Side-chain replacements in a minibinder for an Activator of Hsp90 ATPase homologue domain

Target sequence: MEKILSAKASIQIQKPIDQVFEAIINPTQMNHYFIEHGSGPLETDITIQWKFPEFDGQFPVTGKQIRHNEYISFDWSGGSEGMLVEIHLETYPNNSTVVRITEQQMPVSESGIQQAIGQTEGWANFLACLKAYLEYGINLRTGAFDFMKKTS

Starting sequence of the 70-residue minibinder: SKKEELKKEYKETLKQFRNILKKYLGIDDDDDDVDDYDEDDFANFPPELYAIVKYLRNKLPKLKKEIQSQ

The two are predicted to dock like this:
């Protein structure tokens, strides 16, 4: 059996699972830590549009499976392979939630390894921003990628 | 016409792709061949930027093929 690679990241958030779940599916919450604007909530088999501060256009995201307070998946490849994002939520003690993200699948190749490394870093950053938003009301993403700009 | 609508969409999509190349890779190139790049070129982008680039790179050949079939 051919091996495949995934990006993965996890974090524990000191908030109840229903608040964590809502912060992920609701664009009016997600726009405090990840997107600039979303056309609607993540829903099974619904394609929505996300606008990011770094990009001038909108871009499609298709909900795959949404299970309340348990699981969220979406495809953001525009129909290509290797960009299925899965988010698992688990209740933990003291009114907290563990969030586990994977993105898959990438081939065991130099390019697939680099994709898995880069996307793991990015999903870890996403989770830190989500935690900061929910626990402290802070948008950690602001300015976080300004160093990547070449022409400003 | 359908062909003209597709050509407009192709030009807009290509502009978006070129703007990302210029802004984040420092490439100011009028090359419209998305096959000049591989996944390694974009692997260190944040997930949202990588997703946008992958979407645009898949969309451009599909639009070009669709235009040619009109």
């Amino acid at each position: 059996m051919e091996k495949i690679l995934s990006a993965k990241a996890s974090i524990q958030i000191q908030k109840p699972i229903d608040q964590v779940f809502e912060a992920i599916i609701n664009p009016t919450q997600m726009n405090h830590y990840f997107i600039e604007h979303g056309s609607g909530p993540l829903e099974t088999d619904i394609t929505i549009q996300w606008k990011f501060p770094e990009f001038d256009g909108q871009f499609p995201v298709t909900g795959k499976q949404i299970r309340h307070n348990e699981y969220i998946s979406f495809d953001w490849s525009g129909g290509s392979e290797g960009m299925l994002v899965e988010i698992h939520l688990e209740t933990y003690p003291n009114n907290s939630t563990v969030v586990r993200i994977t993105e898959q699948q990438m081939p065991v190749s130099e390019s697939g390894i680099q994709q898995a490394i880069g996307q793991t870093e990015g999903w870890a950053n996403f989770l830190a921003c989500l935690k900061a938003y929910l626990e402290y009301g802070i948008n950690l993403r602001t300015g976080a990628f300004d160093f990547m700009k070449k022409t400003s | 016409s359908k062909k003209e609508e597709l050509k407009k969409e192709y030009k807009e999509t290509l502009k978006q792709f070129r703007n990302i190349l210029k802004k984040y890779l420092g490439i100011d190139d009028d090359d419209d061949d998305v096959d000049d790049y591989d996944e390694d070129d974009f692997a260190n982008f944040p997930p949202e930027l990588y997703a946008i680039v992958k979407y645009l790179r898949n969309k451009l050949p599909k639009l070009k093929k669709e235009i040619q079939s009109q």

The target is an Activator of Hsp90 ATPase homologue 1/2-like C-terminal domain-containing protein, possibly a single domain of it. Its site is rich in aromatic residues, with F34, F52, F55 and W76 in loops, F59 on a strand, and W123 and F145 in helices. The charged E54 and R141 lie among them. The binder's second helix runs across this surface, while its first helix meets target F55 and the stretch from K149 to T151, and a binder loop touches target M148.

All structures and effects on binding described here come from computation, not measurement. Each step makes one or more replacements in the binder and is compared with the parent sequence, the best design up to that point.

1. A43→Y leaves predicted affinity about the same. Both side chains at this loop position rest against target Q114, so the large ring finds no new partner, and binder D40 loses its contact with target S111. The parent sequence keeps its alanine.

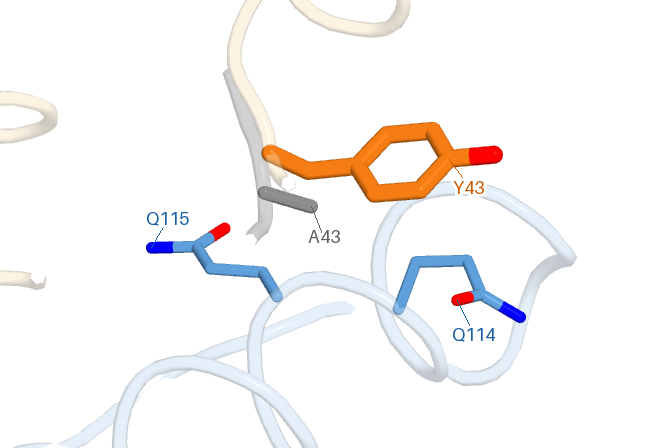
A43→Y near target Q114 and Q115, with the old side chain in gray, the new one in orange and target residues in blue, as in all the close-ups. Dashes in these pictures mark polar contacts in a single prediction; a bond that most other predictions lack is treated as absent in the text.

2. E48→D is expected to hurt. In the second helix, the glutamate lies against target F34, F52 and W76 and forms a salt bridge with R141, although the like-charged target E54 is close. Aspartate, one carbon shorter, keeps the salt bridge and the unfavorable neighbor, but of those rings it reaches only F52. Reduced aromatic packing may explain the loss, and the replacement is discarded.

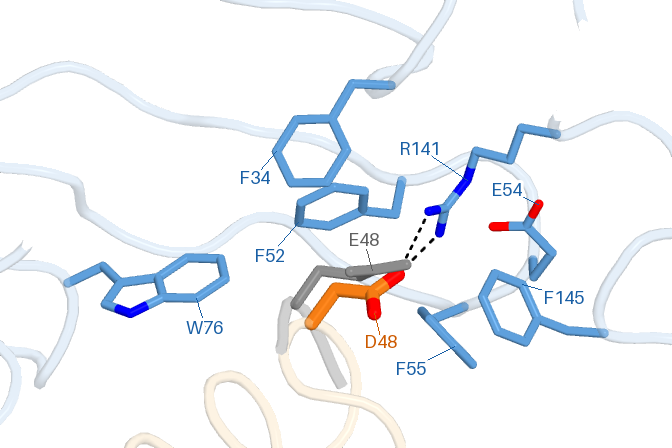
E48→D among target F34, F52, E54, W76 and R141.

3. With I52→L, the predicted effect is neutral. Either isomer fits against target F55 and F59. Around it, binder residues 48 and 49 gain contact with target F55 while 16, 20 and 56 lose it, which suggests that packing is merely redistributed. Isoleucine stays.

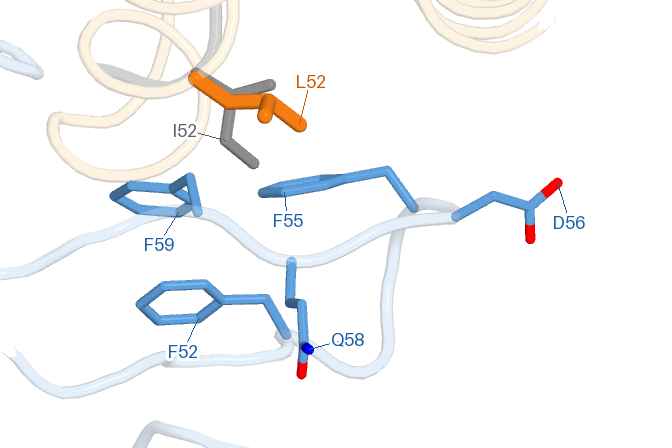
I52→L beside target F55 and F59.

4. K54→Y is expected neither to help nor to hurt. The lysine, in the second helix, touches target M83. Tyrosine retains that contact, extends to target S77 and S80, and forms a hydrogen bond with the backbone of E81. The additional contacts bring no evident benefit, and the parent sequence is unchanged.

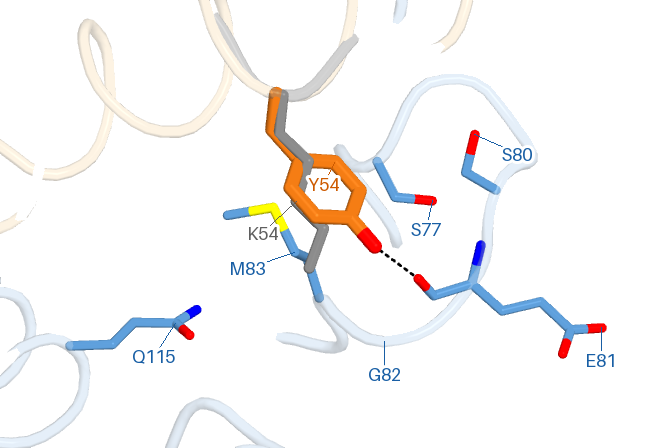
K54→Y with target S77, S80, E81 and M83.

5. Together, P47→A and E48→D leave predicted affinity roughly level. Alanine, at the start of the second helix, keeps the proline's contacts with target W76 and G122 but loses W123. The aspartate again pairs with target R141, and this time it holds W76 as well as F52. Since E48→D alone was unfavorable, the alanine appears to compensate, perhaps by letting the shorter acid settle closer. Neither replacement is kept.

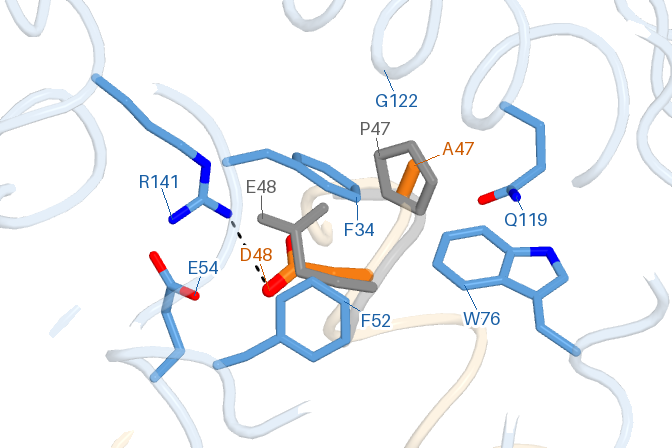
P47→A and E48→D with target F52, W76, G122 and R141.

6. Predicted affinity is lower after Q16→Y. The glutamine, in the first helix, leans on target F55. Tyrosine lies instead along target D56 and G57, with a hydrogen bond to the D56 backbone. Binder I20 also leaves target F55, although binder Y24 picks it up. The new bond may not repay the disturbed packing around that ring, and glutamine is retained.

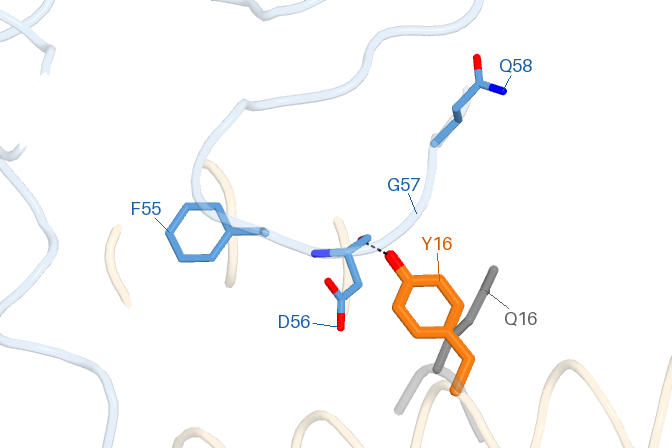
Q16→Y alongside target F55, D56 and G57.

7. The combination of Y50→Q and K54→N is expected to help. In the second helix, Y50 packs against target M83, Q115 and Q119 and forms a hydrogen bond with Q115, whereas glutamine only grazes the last two. Asparagine keeps the lysine's contact with target M83, and binder L49 gains one with target E54. The contacts do not readily explain the improvement, and neither replacement can be credited separately. Both enter the parent sequence.

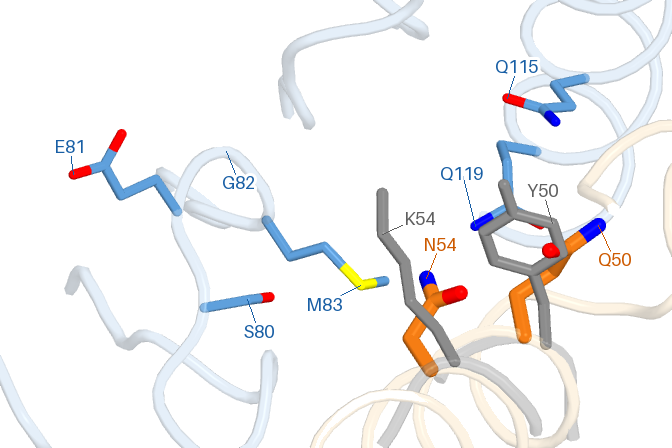
Y50→Q and K54→N near target M83, Q115 and Q119.

8. For A51→V, the predicted effect is negative. This second-helix position faces target F59 and W76, and valine touches the same rings as alanine, while binder L49 loses target E54. The space probably suits a methyl group better than a branched side chain, and valine is also less favorable in a helix. Alanine remains.

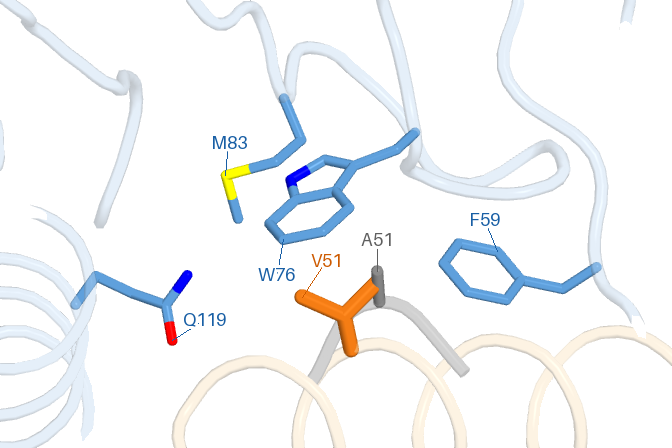
A51→V against target F59 and W76.

9. Y55→R gives much lower predicted affinity. Arginine has the same partners as this second-helix tyrosine, namely target F59, P60 and G78, and binder L49 again loses target E54. The difference is presumably chemical. A flat ring packs well against phenylalanine and proline, while a flexible, charged side chain is costly to withdraw from water and finds no acidic partner here. The replacement is rejected.

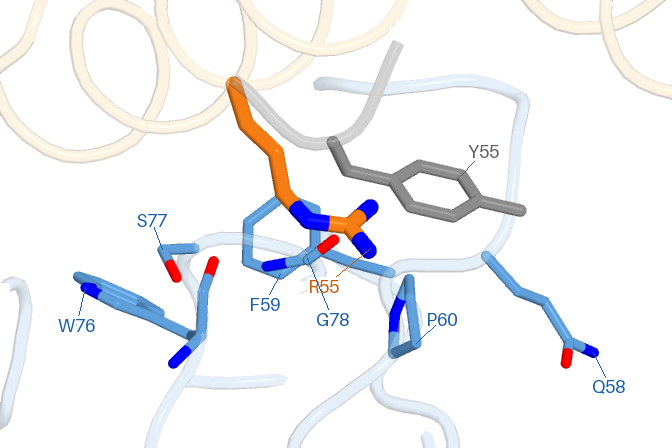
Y55→R over target F59, P60 and G78.

10. When E39→N is combined with P47→F, predicted affinity is higher. Position 39, in the loop, goes from brushing target S111 and Q115 to having no stable contact. At 47, phenylalanine keeps the proline's contacts with target W76, Q119, G122 and W123 and adds F34. Fuller occupation of this aromatic pocket is a plausible explanation, although the removal of a loop charge in the same step prevents firm attribution. Both replacements are carried forward.

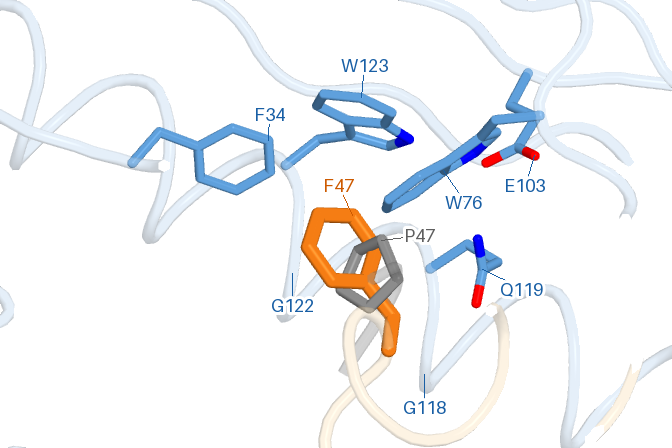
P47→F among target F34, W76, Q119, G122 and W123.

11. K22→R with L49→M makes little difference to predicted affinity. In the first helix, a marginal contact with target K150 gives way to a backbone hydrogen bond with T151. In the second, methionine adds target E54 to the leucine's contact with F55. The hydrogen bond to the target E54 backbone passes from binder Y24 to K23. These exchanges seem to balance, and the parent sequence stands.

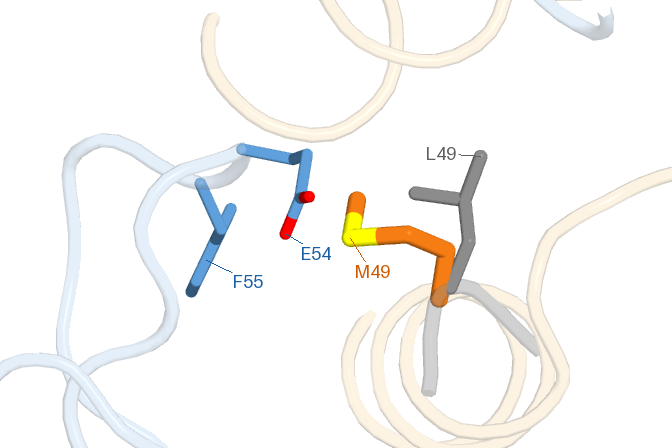
L49→M next to target E54 and F55.

12. The pair P46→R and E48→T is expected to hurt greatly. The proline, just before the second helix, sits against target F55, F145 and M148, whereas arginine makes only glancing contact with E121 and M148. Threonine packs against target F34, F52 and W76 but gives up F55, F145 and the salt bridge to R141. The binder shifts on the target, and its N58 loses a hydrogen bond to the target G78 backbone. Either replacement could be responsible, and both are dropped.

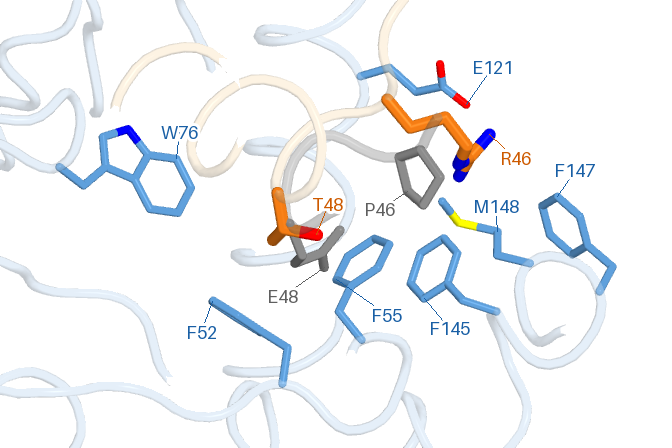
P46→R and E48→T with target F52, F55, W76, E121, F145 and M148.

13. E48→H has a positive predicted effect. The salt bridge to target R141 is replaced by hydrogen bonds to both R141 and E54. Histidine keeps contact with target F52 and F145, and trades F34 and F55 for W76. Its ring can both donate and accept hydrogen bonds, which probably suits a position between opposite charges and among aromatic side chains. Binder Q16 and I20 also return to target F55, as Y24, P46 and L49 leave it. Histidine joins the parent sequence.

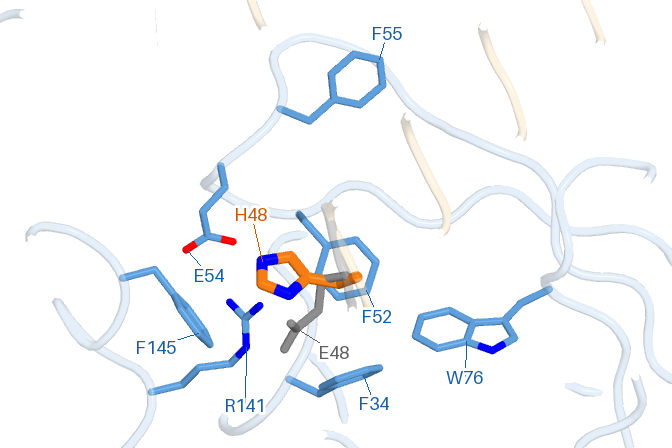
E48→H among target F52, E54, W76, R141 and F145.

14. D38→S and N54→R have no clear predicted effect. Neither residue at loop position 38 makes a lasting contact with the target. N54 now only skims target S77, G78 and S80, and arginine extends this loose association to Q115 and Q119. Both positions appear peripheral, and neither replacement is adopted.

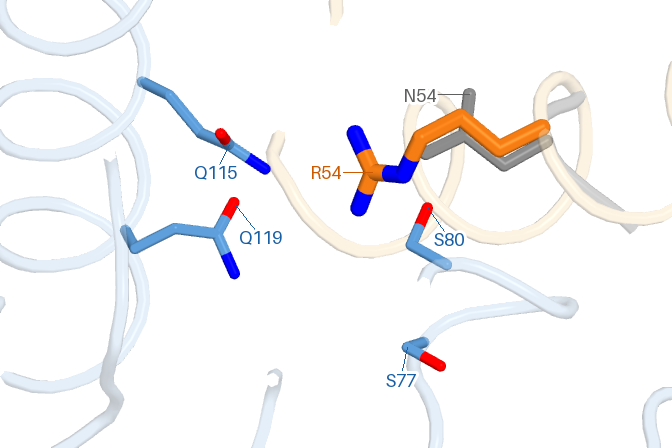
N54→R near target S77, S80, Q115 and Q119.

15. A43→V together with L49→I lowers predicted affinity. Valine reaches target Q114, which the alanine no longer touches. Isoleucine keeps the leucine's contact with target E54 but loses M148, and binder Y24 packs less well against target E54. The lost hydrophobic contact with methionine may matter, though this step cannot separate the replacements. The pair is discarded.

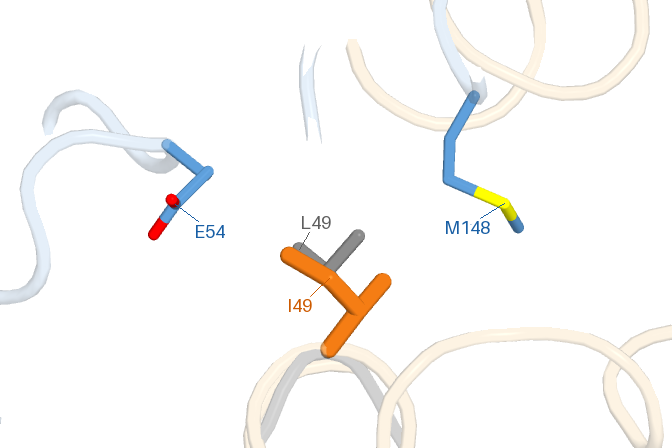
L49→I with target E54 and M148.

16. Pairing A43→V with N54→R leaves predicted affinity essentially unchanged. Valine again meets target Q114, and arginine now forms a hydrogen bond with the target S77 backbone, where asparagine makes only light contact. Because valine is tolerated here, L49→I becomes the likelier cause of the previous loss. The parent sequence is retained.

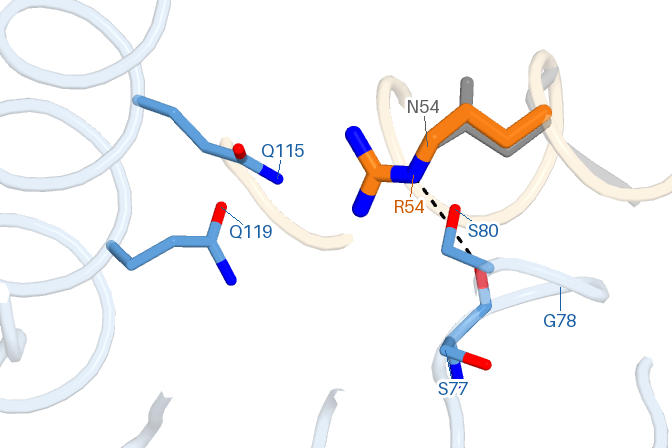
N54→R beside target S77, G78 and S80.

17. The predicted effect of Y24→R with F45→M is strongly negative. In the first helix, arginine preserves the tyrosine's hydrogen bond to the target E54 backbone and its contact with M148, but no longer packs against E54 or K149. In the loop, methionine scarcely reaches target M148, on which the phenylalanine rests. Binder K23 and H48 also lose packing against target K149 and R141, respectively. Removing both rings probably loosens this end of the interface, and added positive charge near target lysines may contribute. Neither replacement is accepted.

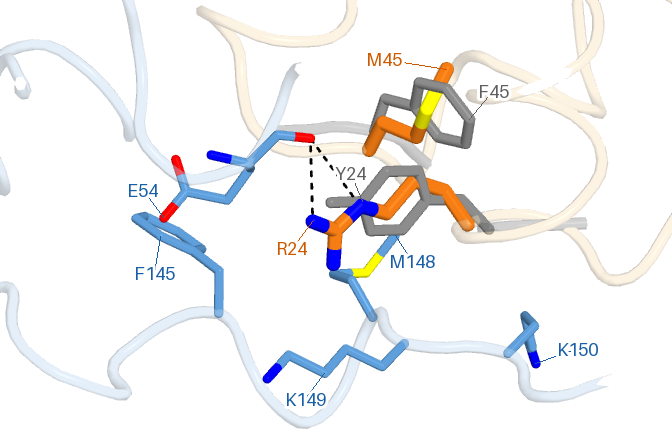
Y24→R and F45→M around target E54, M148 and K149.

18. H48→Q is expected to hurt. Glutamine keeps a hydrogen bond to target R141 and contacts with F52 and F145, and it gains F55. However, it loses the bond to target E54 and the packing against E54, W76 and R141. A neutral polar side chain therefore seems insufficient unless it engages both charges or supplies a ring. Histidine stays.

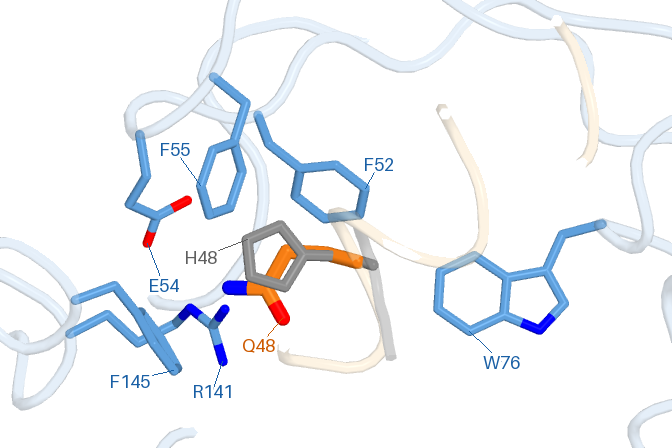
H48→Q with target F52, E54, F55, W76 and R141.

19. After Q16→V and A51→I, predicted affinity is far lower. Valine still touches target F55, and isoleucine still touches target F59 and W76. Elsewhere along the second helix, H48 loses packing against target R141, L56 loses target F55, and N58 loses its bond to the target G78 backbone. A bulkier residue at 51 may be prying the helix away, consistent with step 8, but a contribution from Q16→V cannot be excluded. Both are rejected.

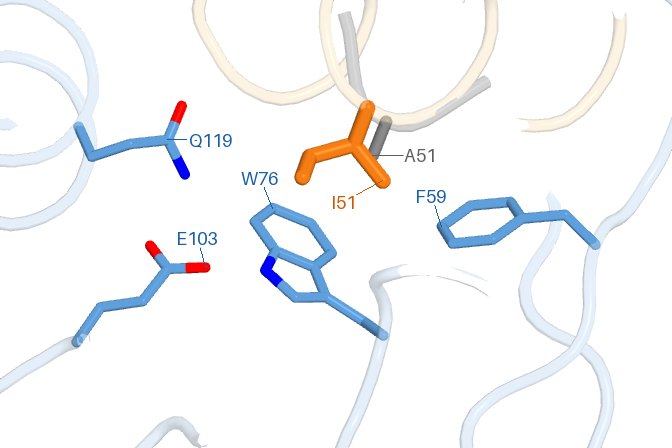
A51→I facing target F59 and W76.

The best design is the one reached in step 13, carrying E39→N, P47→F, E48→H, Y50→Q and K54→N. Its predicted affinity is far higher than that of the starting design, and its interface is modelled with confidence.

Final sequence: SKKEELKKEYKETLKQFRNILKKYLGIDDDDDDVDDYDNDDFANFPFHLQAIVNYLRNKLPKLKKEIQSQ

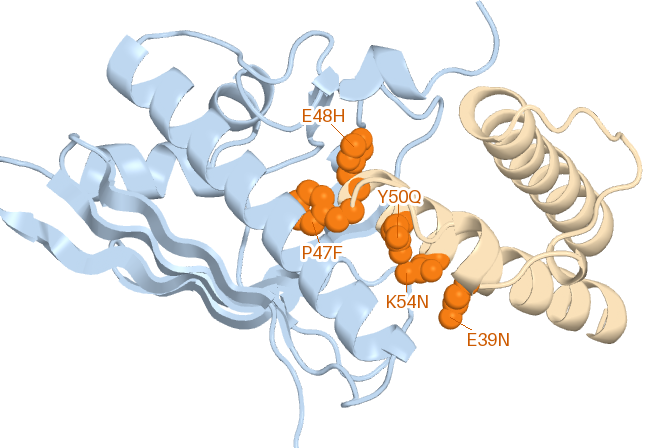
The whole final complex, with the target in pale blue, the binder in pale orange and the side chains that differ from the start as orange spheres.

Against this target, the predictions favor an interface centered on the binder's second helix. Histidine is the preferred residue at 48, where it links target E54 and R141 within the aromatic cluster. Position 51 calls for a small side chain against target F59 and W76, position 52 for isoleucine or leucine against target F55 and F59, and position 55 for tyrosine over target F59 and P60. Phenylalanine at 47, in the pocket formed by target F34, W76 and W123, is favored along with N39, as is the pair Q50 and N54, although these were only assessed in combination.

On the flanks, the predictions support keeping binder Y24, F45, P46 and L49 around target M148, again on evidence from paired replacements, and Q16 beside target F55. They argue against branched side chains at 51, arginine at 55, tyrosine at 16, and aspartate alone or glutamine at 48. Extra contacts from positions 43 and 54 bring no predicted gain, so shape and chemistry at the aromatic center appear to matter more than a wider footprint.